Editing a minibinder against a Massilia DUF4240 protein

The target was a DUF4240 domain-containing protein from Massilia, or possibly one domain of it.

Target sequence: MDVSSFWHILAVSRAAAGADPATHIRVLREQLMALAPAEIVEFDRIFREHMARAYDWNLWGAAYVIGGGCSDDGFTDFRAWLVSKGQEVFESALRDPDSLADVLADKDGDAQFEEFAYAASQAWEQKLGKSAHDFPGDTPTASSELTGEPWNEDEHELAARYPRLWAFSGA

Starting minibinder: MRRPRTRAERRAALRIYREAQERARNGEDYETARAFLIEALRDEGLDGYIPNAALALEVFFERR

Folding the sequences together gives this model.
Amino acid sequence: MDVSSFWHILAVSRAAAGADPATHIRVLREQLMALAPAEIVEFDRIFREHMARAYDWNLWGAAYVIGGGCSDDGFTDFRAWLVSKGQEVFESALRDPDSLADVLADKDGDAQFEEFAYAASQAWEQKLGKSAHDFPGDTPTASSELTGEPWNEDEHELAARYPRLWAFSGA
Amino acid sequence: MRRPRTRAERRAALRIYREAQERARNGEDYETARAFLIEALRDEGLDGYIPNAALALEVFFERR
């Protein structure tokens, strides 16, 4: 599986889902169940690479503004949501997180999609009749460092970095 | 608990903020642009957006 095929799978499930997160996961899982087990593992590896690319202070600040706060776990779920929005949205947000003001919809809520992060491992487990302990794709890693410029919870700093998201979020 | 904001409301608030910002770029002073922003948001029933939109406009003026 290559990166182009990865994004194609996500585009198909997103198009089928419309506005419904449950349908998004169900269709994605059906697509992954149709793959060879090694391709499911490779899909998860590519997903985790994109999660790591998004581990960035500037994106965390955007998630903080959208949600009125964002924990470490919330930022993990935000990054999964961001990948689920597709390649164009993902790459635009990496360049300029305030661009998310153009794509957020009511259904996105706090822009968190935890279930998306488990789709590949769950499909693999179901296809093979195995447990999460057996999934070969989850390799422990050393602590990674955030990229980008740290922020603080100062309203003026956040409004300066994310003026459209800030104005868009309301009080 | 605050009511969920609709896409239409968010788009309208962003449009009004962008208009206030454009008025500032065209030489309108801060107090006049701020008064426009607040009144335009109220006229469309978007009062809940005033605190954040006003702060974004304030920061825009500080950095111009």

All structures and binding effects described here are computed estimates that only experiments could confirm.

The first variant carried V59T, in the binder's third helix. V59 had no assignable contacts, because the starting design could not be placed reliably on the target. The variant scored below the starting design, which remained the parent sequence. Its placement was also uncertain, so no contact explained the cost of swapping a methyl group for a hydroxyl.

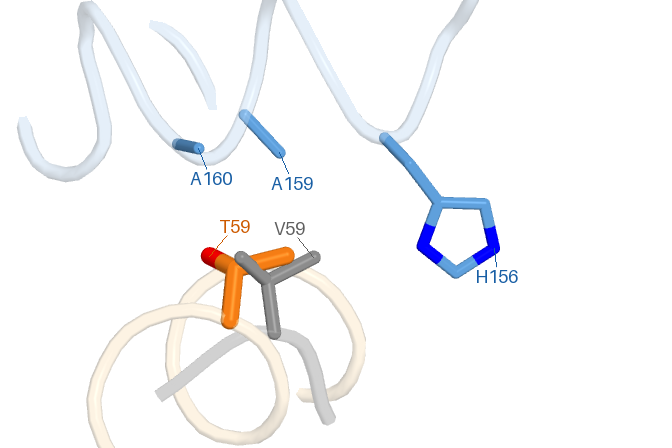
V59T near target H156, A159 and A160, with the old side chain in gray, the new one in orange and target residues in blue. Dashes in these pictures mark polar contacts in a single prediction; the text follows the consensus of the predictions, so the two can differ.

R18D reversed a charge in the binder's first helix, where R18 likewise had no known partner. Predicted affinity increased sharply. The binder now took up a defined position, with D18 forming a salt bridge to target R164. An acid probably suited a spot where two arginines would have repelled each other. R18D was carried forward in the parent sequence.

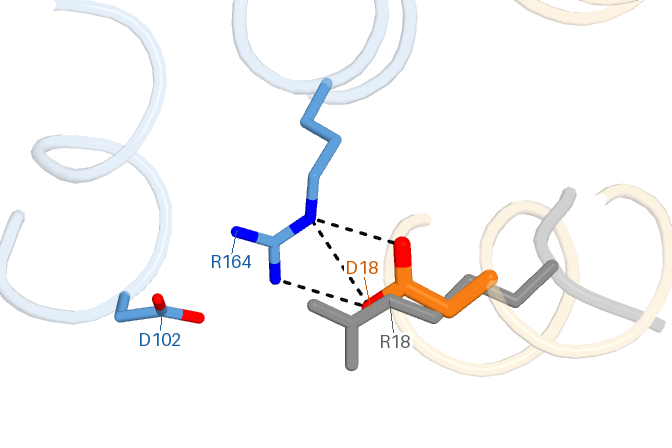
R18D with target D102 and R164.

L55A shortened a third-helix leucine that lay against target E155, H156, A159 and W166. The variant greatly underperformed the parent sequence in silico. No dependable binding arrangement remained, suggesting that the leucine was a hydrophobic anchor whose reach a methyl group could not match.

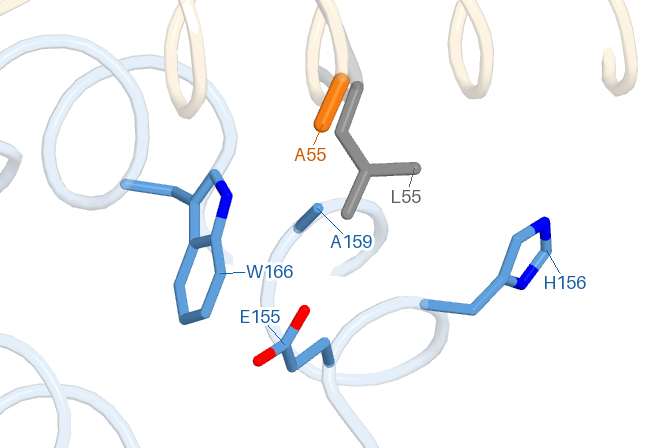
L55A beside target E155, H156, A159 and W166.

N52L replaced a third-helix asparagine that rested on target W166 and G170, hydrogen bonding to the backbone of both and also to W166 through its own backbone. The modelled interaction got much weaker, and the binder lost its defined position. Leucine is similar in size but lacks the amide, which was probably needed to satisfy the target's exposed backbone.

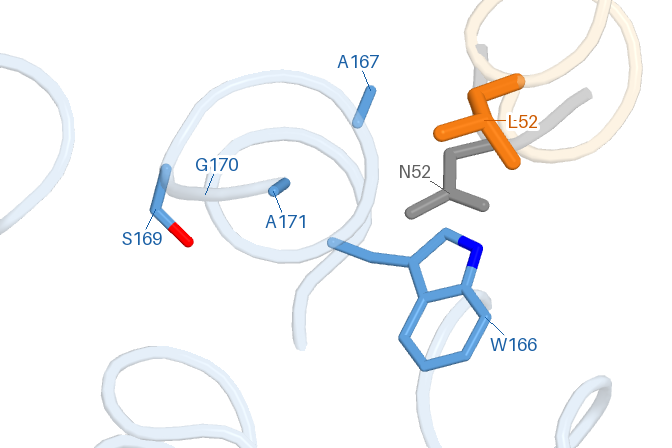
N52L with target W166, A167, S169, G170 and A171.

L55H put an imidazole ring in place of the binder leucine that met target E155, H156, A159 and W166. Predicted affinity decreased. Of those partners, H55 kept only W166. Elsewhere, binder R10 gained a salt bridge to target D106, binder A53 met target A167, and binder E62 hydrogen bonded to target H156. These gains apparently could not offset a flat, polar ring covering the patch less fully than leucine.

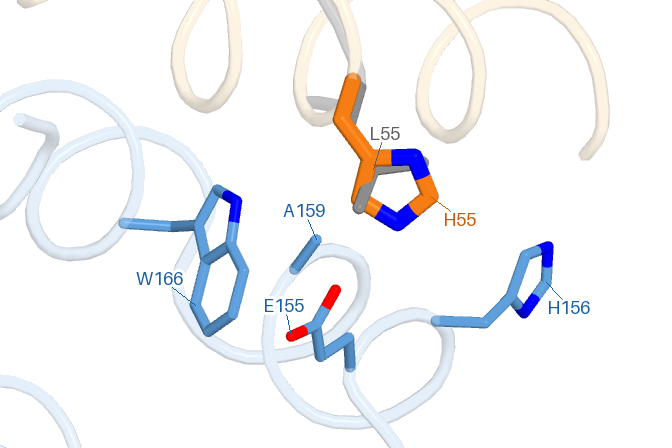
L55H among target E155, H156, A159 and W166.

A56V enlarged a third-helix alanine that sat against target P163. This variant scored far below the parent sequence and could not be docked with confidence. The helix may have approached the proline too closely to admit anything larger than a methyl group.

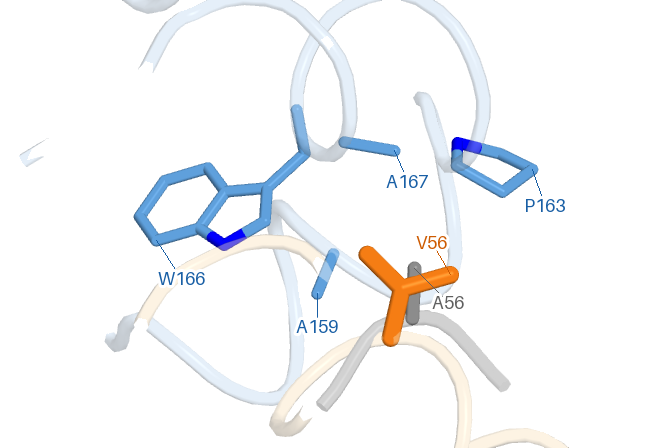
A56V facing target A159, P163, W166 and A167.

N52D changed the binder amide that bonded to the backbone of target W166 and G170 into a carboxylate. Predicted affinity fell steeply, and the binder's placement became uncertain. Aspartate keeps asparagine's shape but cannot donate a side-chain hydrogen bond. Together with the leucine result, this suggested that the target's backbone carbonyls needed a donor.

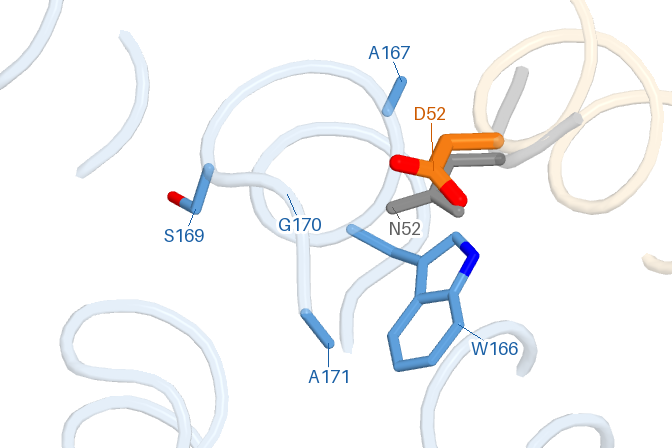
N52D alongside target W166, A167, S169, G170 and A171.

A56Y introduced an aromatic ring where the binder's alanine touched target P163. In silico, it underperformed by a wide margin. As with valine, no reliable complex emerged, supporting the idea that there was little spare room here.

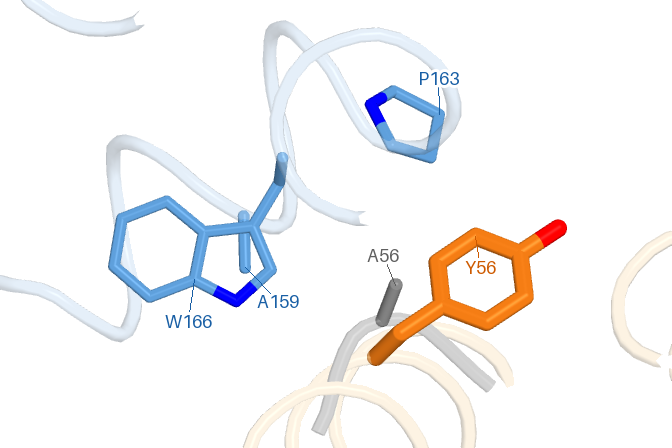
A56Y near target A159, P163 and W166.

A53S added a hydroxyl to a third-helix alanine that only grazed target A167. The modelled interaction weakened greatly, leaving the binder without a clear position. So light a contact did not explain the loss, though serine is both more polar and less favorable to a helix than alanine.

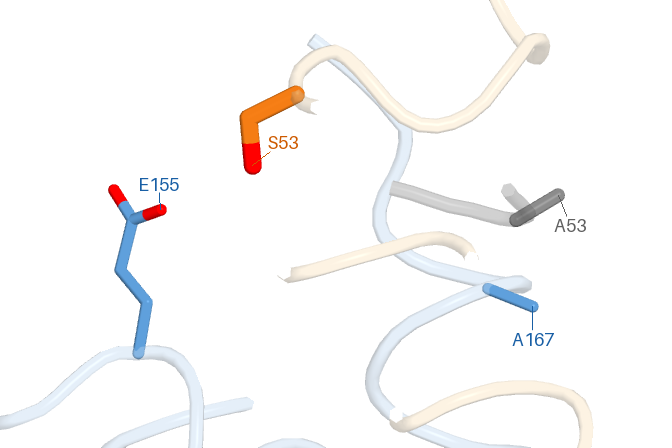
A53S, laid onto the earlier design's pose, with target E155 and A167.

Y17D exchanged a first-helix tyrosine, which spread across target P163, R164 and A167, for a small acid. The variant scored well below the parent sequence, and no trustworthy arrangement was found. Although target R164 was close, the ring's broad nonpolar surface probably mattered more here than another negative charge.

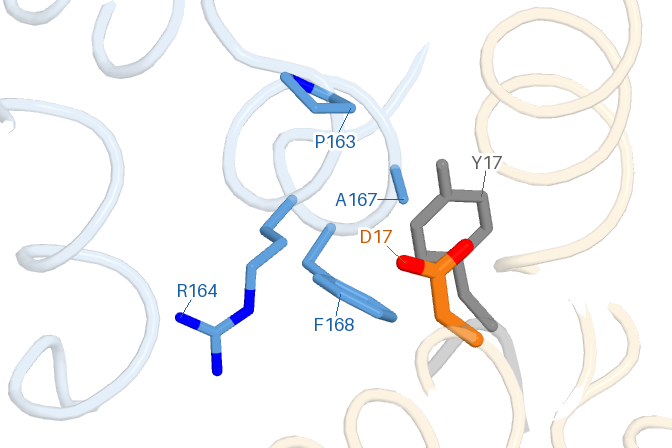
Y17D with target P163, R164, A167 and F168.

A13I enlarged a first-helix alanine that had no consistent contact with the target. This variant strongly outperformed the parent sequence in silico. I13 itself only brushed target A167 and F168, but other contacts shifted. Binder M1 settled against target G170, and binder R3 and R10 hydrogen bonded to the backbone of target I66 and L104, respectively. Binder R7 gave up its contact with target A105 and its backbone hydrogen bond to target D106. The benefit may therefore have come largely from reseating the binder's N-terminal region. A13I joined R18D in the parent sequence.

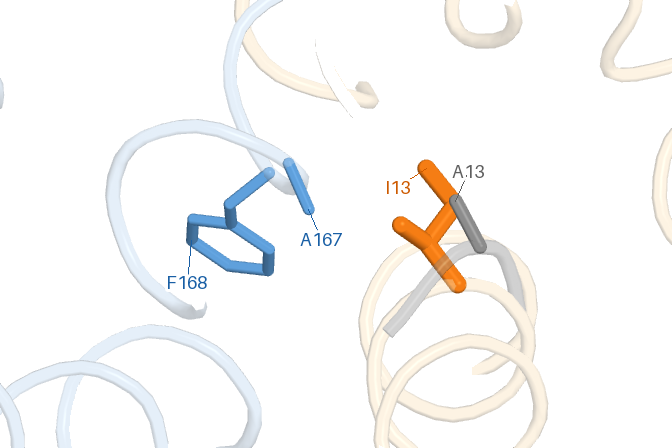
A13I next to target A167 and F168.

A53V added bulk to the binder alanine that now rested more fully on target A167. Predicted affinity dropped substantially. V53 still met A167, and binder R10 gained a hydrogen bond to the backbone of target K107 and a salt bridge to target D108, while binder M1 left target G170. Valine favors helices less than alanine does, and its branched side chain may also have nudged the binder out of place.

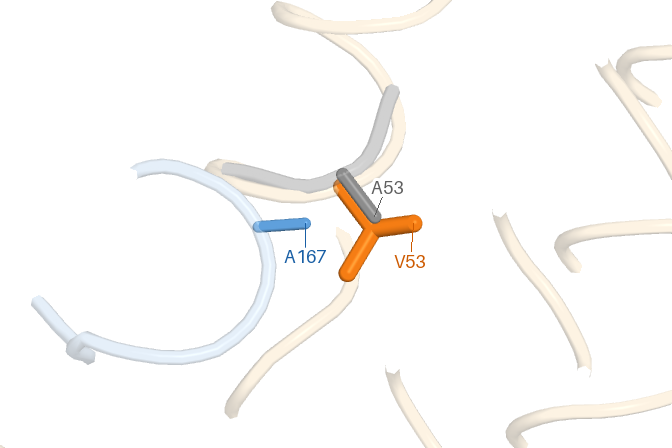
A53V opposite target A167.

R7E reversed the charge of a first-helix arginine that lay along target D106 and formed a salt bridge with it. The modelled interaction got weaker. E7 scarcely reached D106, and binder R11 lost contact with target A105, although binder Y49 met target F168 and the backbone of binder N52 bonded to target W166. Replacing an attractive charge pair with neighboring acids was the likely cause.

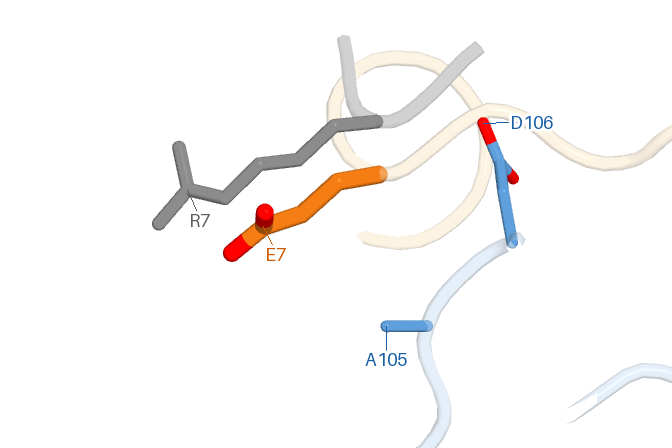
R7E with target A105 and D106.

R2W altered the binder's N-terminal loop, where R2 shared a backbone-to-backbone hydrogen bond with target G170. The variant scored far below the parent sequence. W2 kept that bond, and binder Y49 and N52 made the same gains as with R7E. However, binder R7 no longer lay against target D106, nor binder R11 against target A105. The local contact did not explain the result, and the cost may have come from disturbing the first helix.

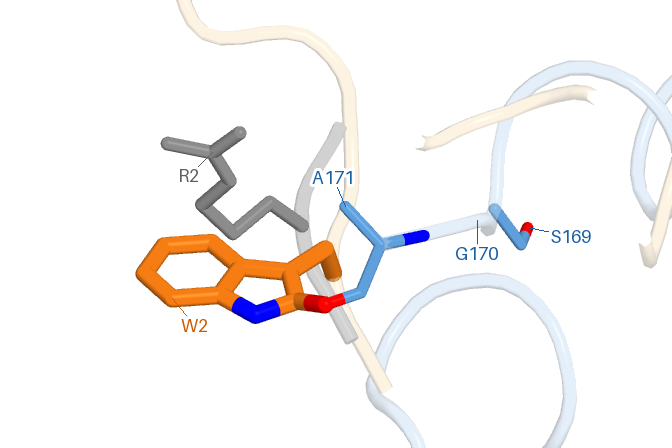
R2W beside target S169, G170 and A171.

L14R placed a positive charge at a first-helix leucine nestled against target A101 and R164. It underperformed heavily in silico, and the model could no longer position the binder reliably. The edit probably both spoiled a nonpolar contact and set a like charge beside target R164.

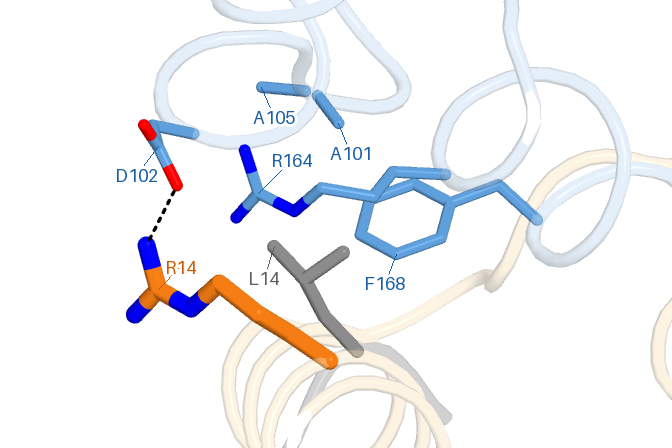
L14R among target A101, D102, A105, R164 and F168.

N52F replaced the binder asparagine that, in this parent sequence, leaned on target W166 and hydrogen bonded to the backbone of W166 and S169. A large decrease in predicted affinity followed. F52 touched target W166, A167, G170 and A171 and bonded to W166 through its own backbone, but the side-chain hydrogen bonds were gone. Binder Y49 reached target F168, binder R7 traded close contact with target D106 for a backbone hydrogen bond, and binder M1 and R10 drew away from target G170 and A105, respectively. Wider contact apparently could not replace the amide.

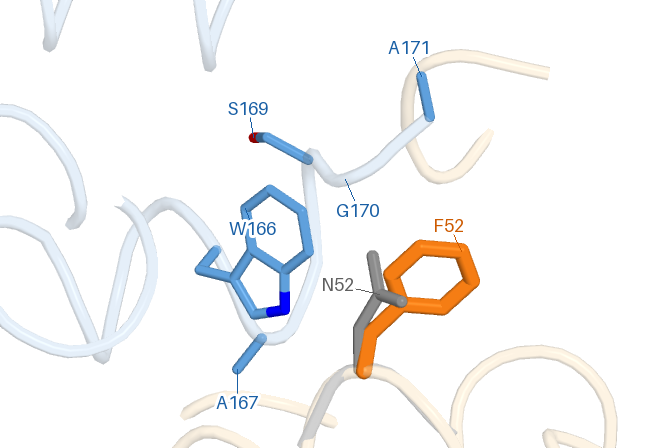
N52F with target W166, A167, S169, G170 and A171.

A53I put isoleucine where the binder's alanine met target A167. The modelled interaction became far weaker. I53 kept that contact, binder R2 met target G170, and binder R10 again engaged target K107 and D108. Meanwhile, binder M1 lost target G170 and binder R3 lost its bond to the backbone of target I66. With serine and valine, this suggested that the position needed alanine's small size and helix preference.

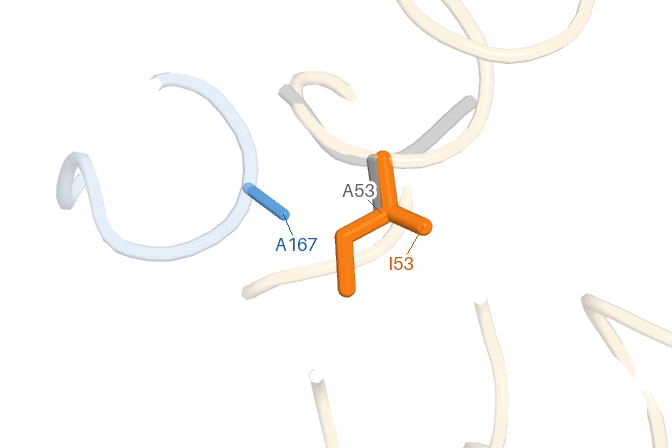
A53I facing target A167.

The best design overall combined R18D and A13I. It scored far above the starting design, and its interface was predicted with confidence.

Final sequence: MRRPRTRAERRAILRIYDEAQERARNGEDYETARAFLIEALRDEGLDGYIPNAALALEVFFERR

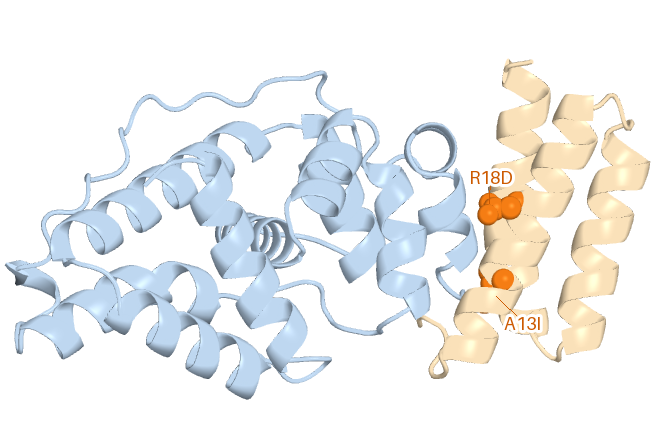
The whole final complex, with the target in pale blue, the binder in pale orange and the side chains that differ from the start as orange spheres.

Against this target, the predictions favor a binder whose first and third helices together cover the stretch from target E155 to G170. In the first helix, they favor an acid at position 18 to pair with target R164, flanked by L14 and the ring of Y17, with isoleucine at position 13 near target A167 and F168. Toward the N-terminus, positive charge suits the acidic patch, where binder R7 and R11 paired with target D106 and binder R3 with target D108, although only R7 was tested. In the third helix, the predictions favor leucine at position 55 against target W166 and its neighbors, asparagine at 52 to bond with the target's backbone, and alanines at 53 and 56, facing target A167 and P163.

The predictions disfavor positive charge at binder positions 14 and 18, acids at 7, 17 and 52, nonpolar replacements for N52, a shorter or more polar residue at 55, tryptophan at 2, and anything larger than alanine at 53 or 56.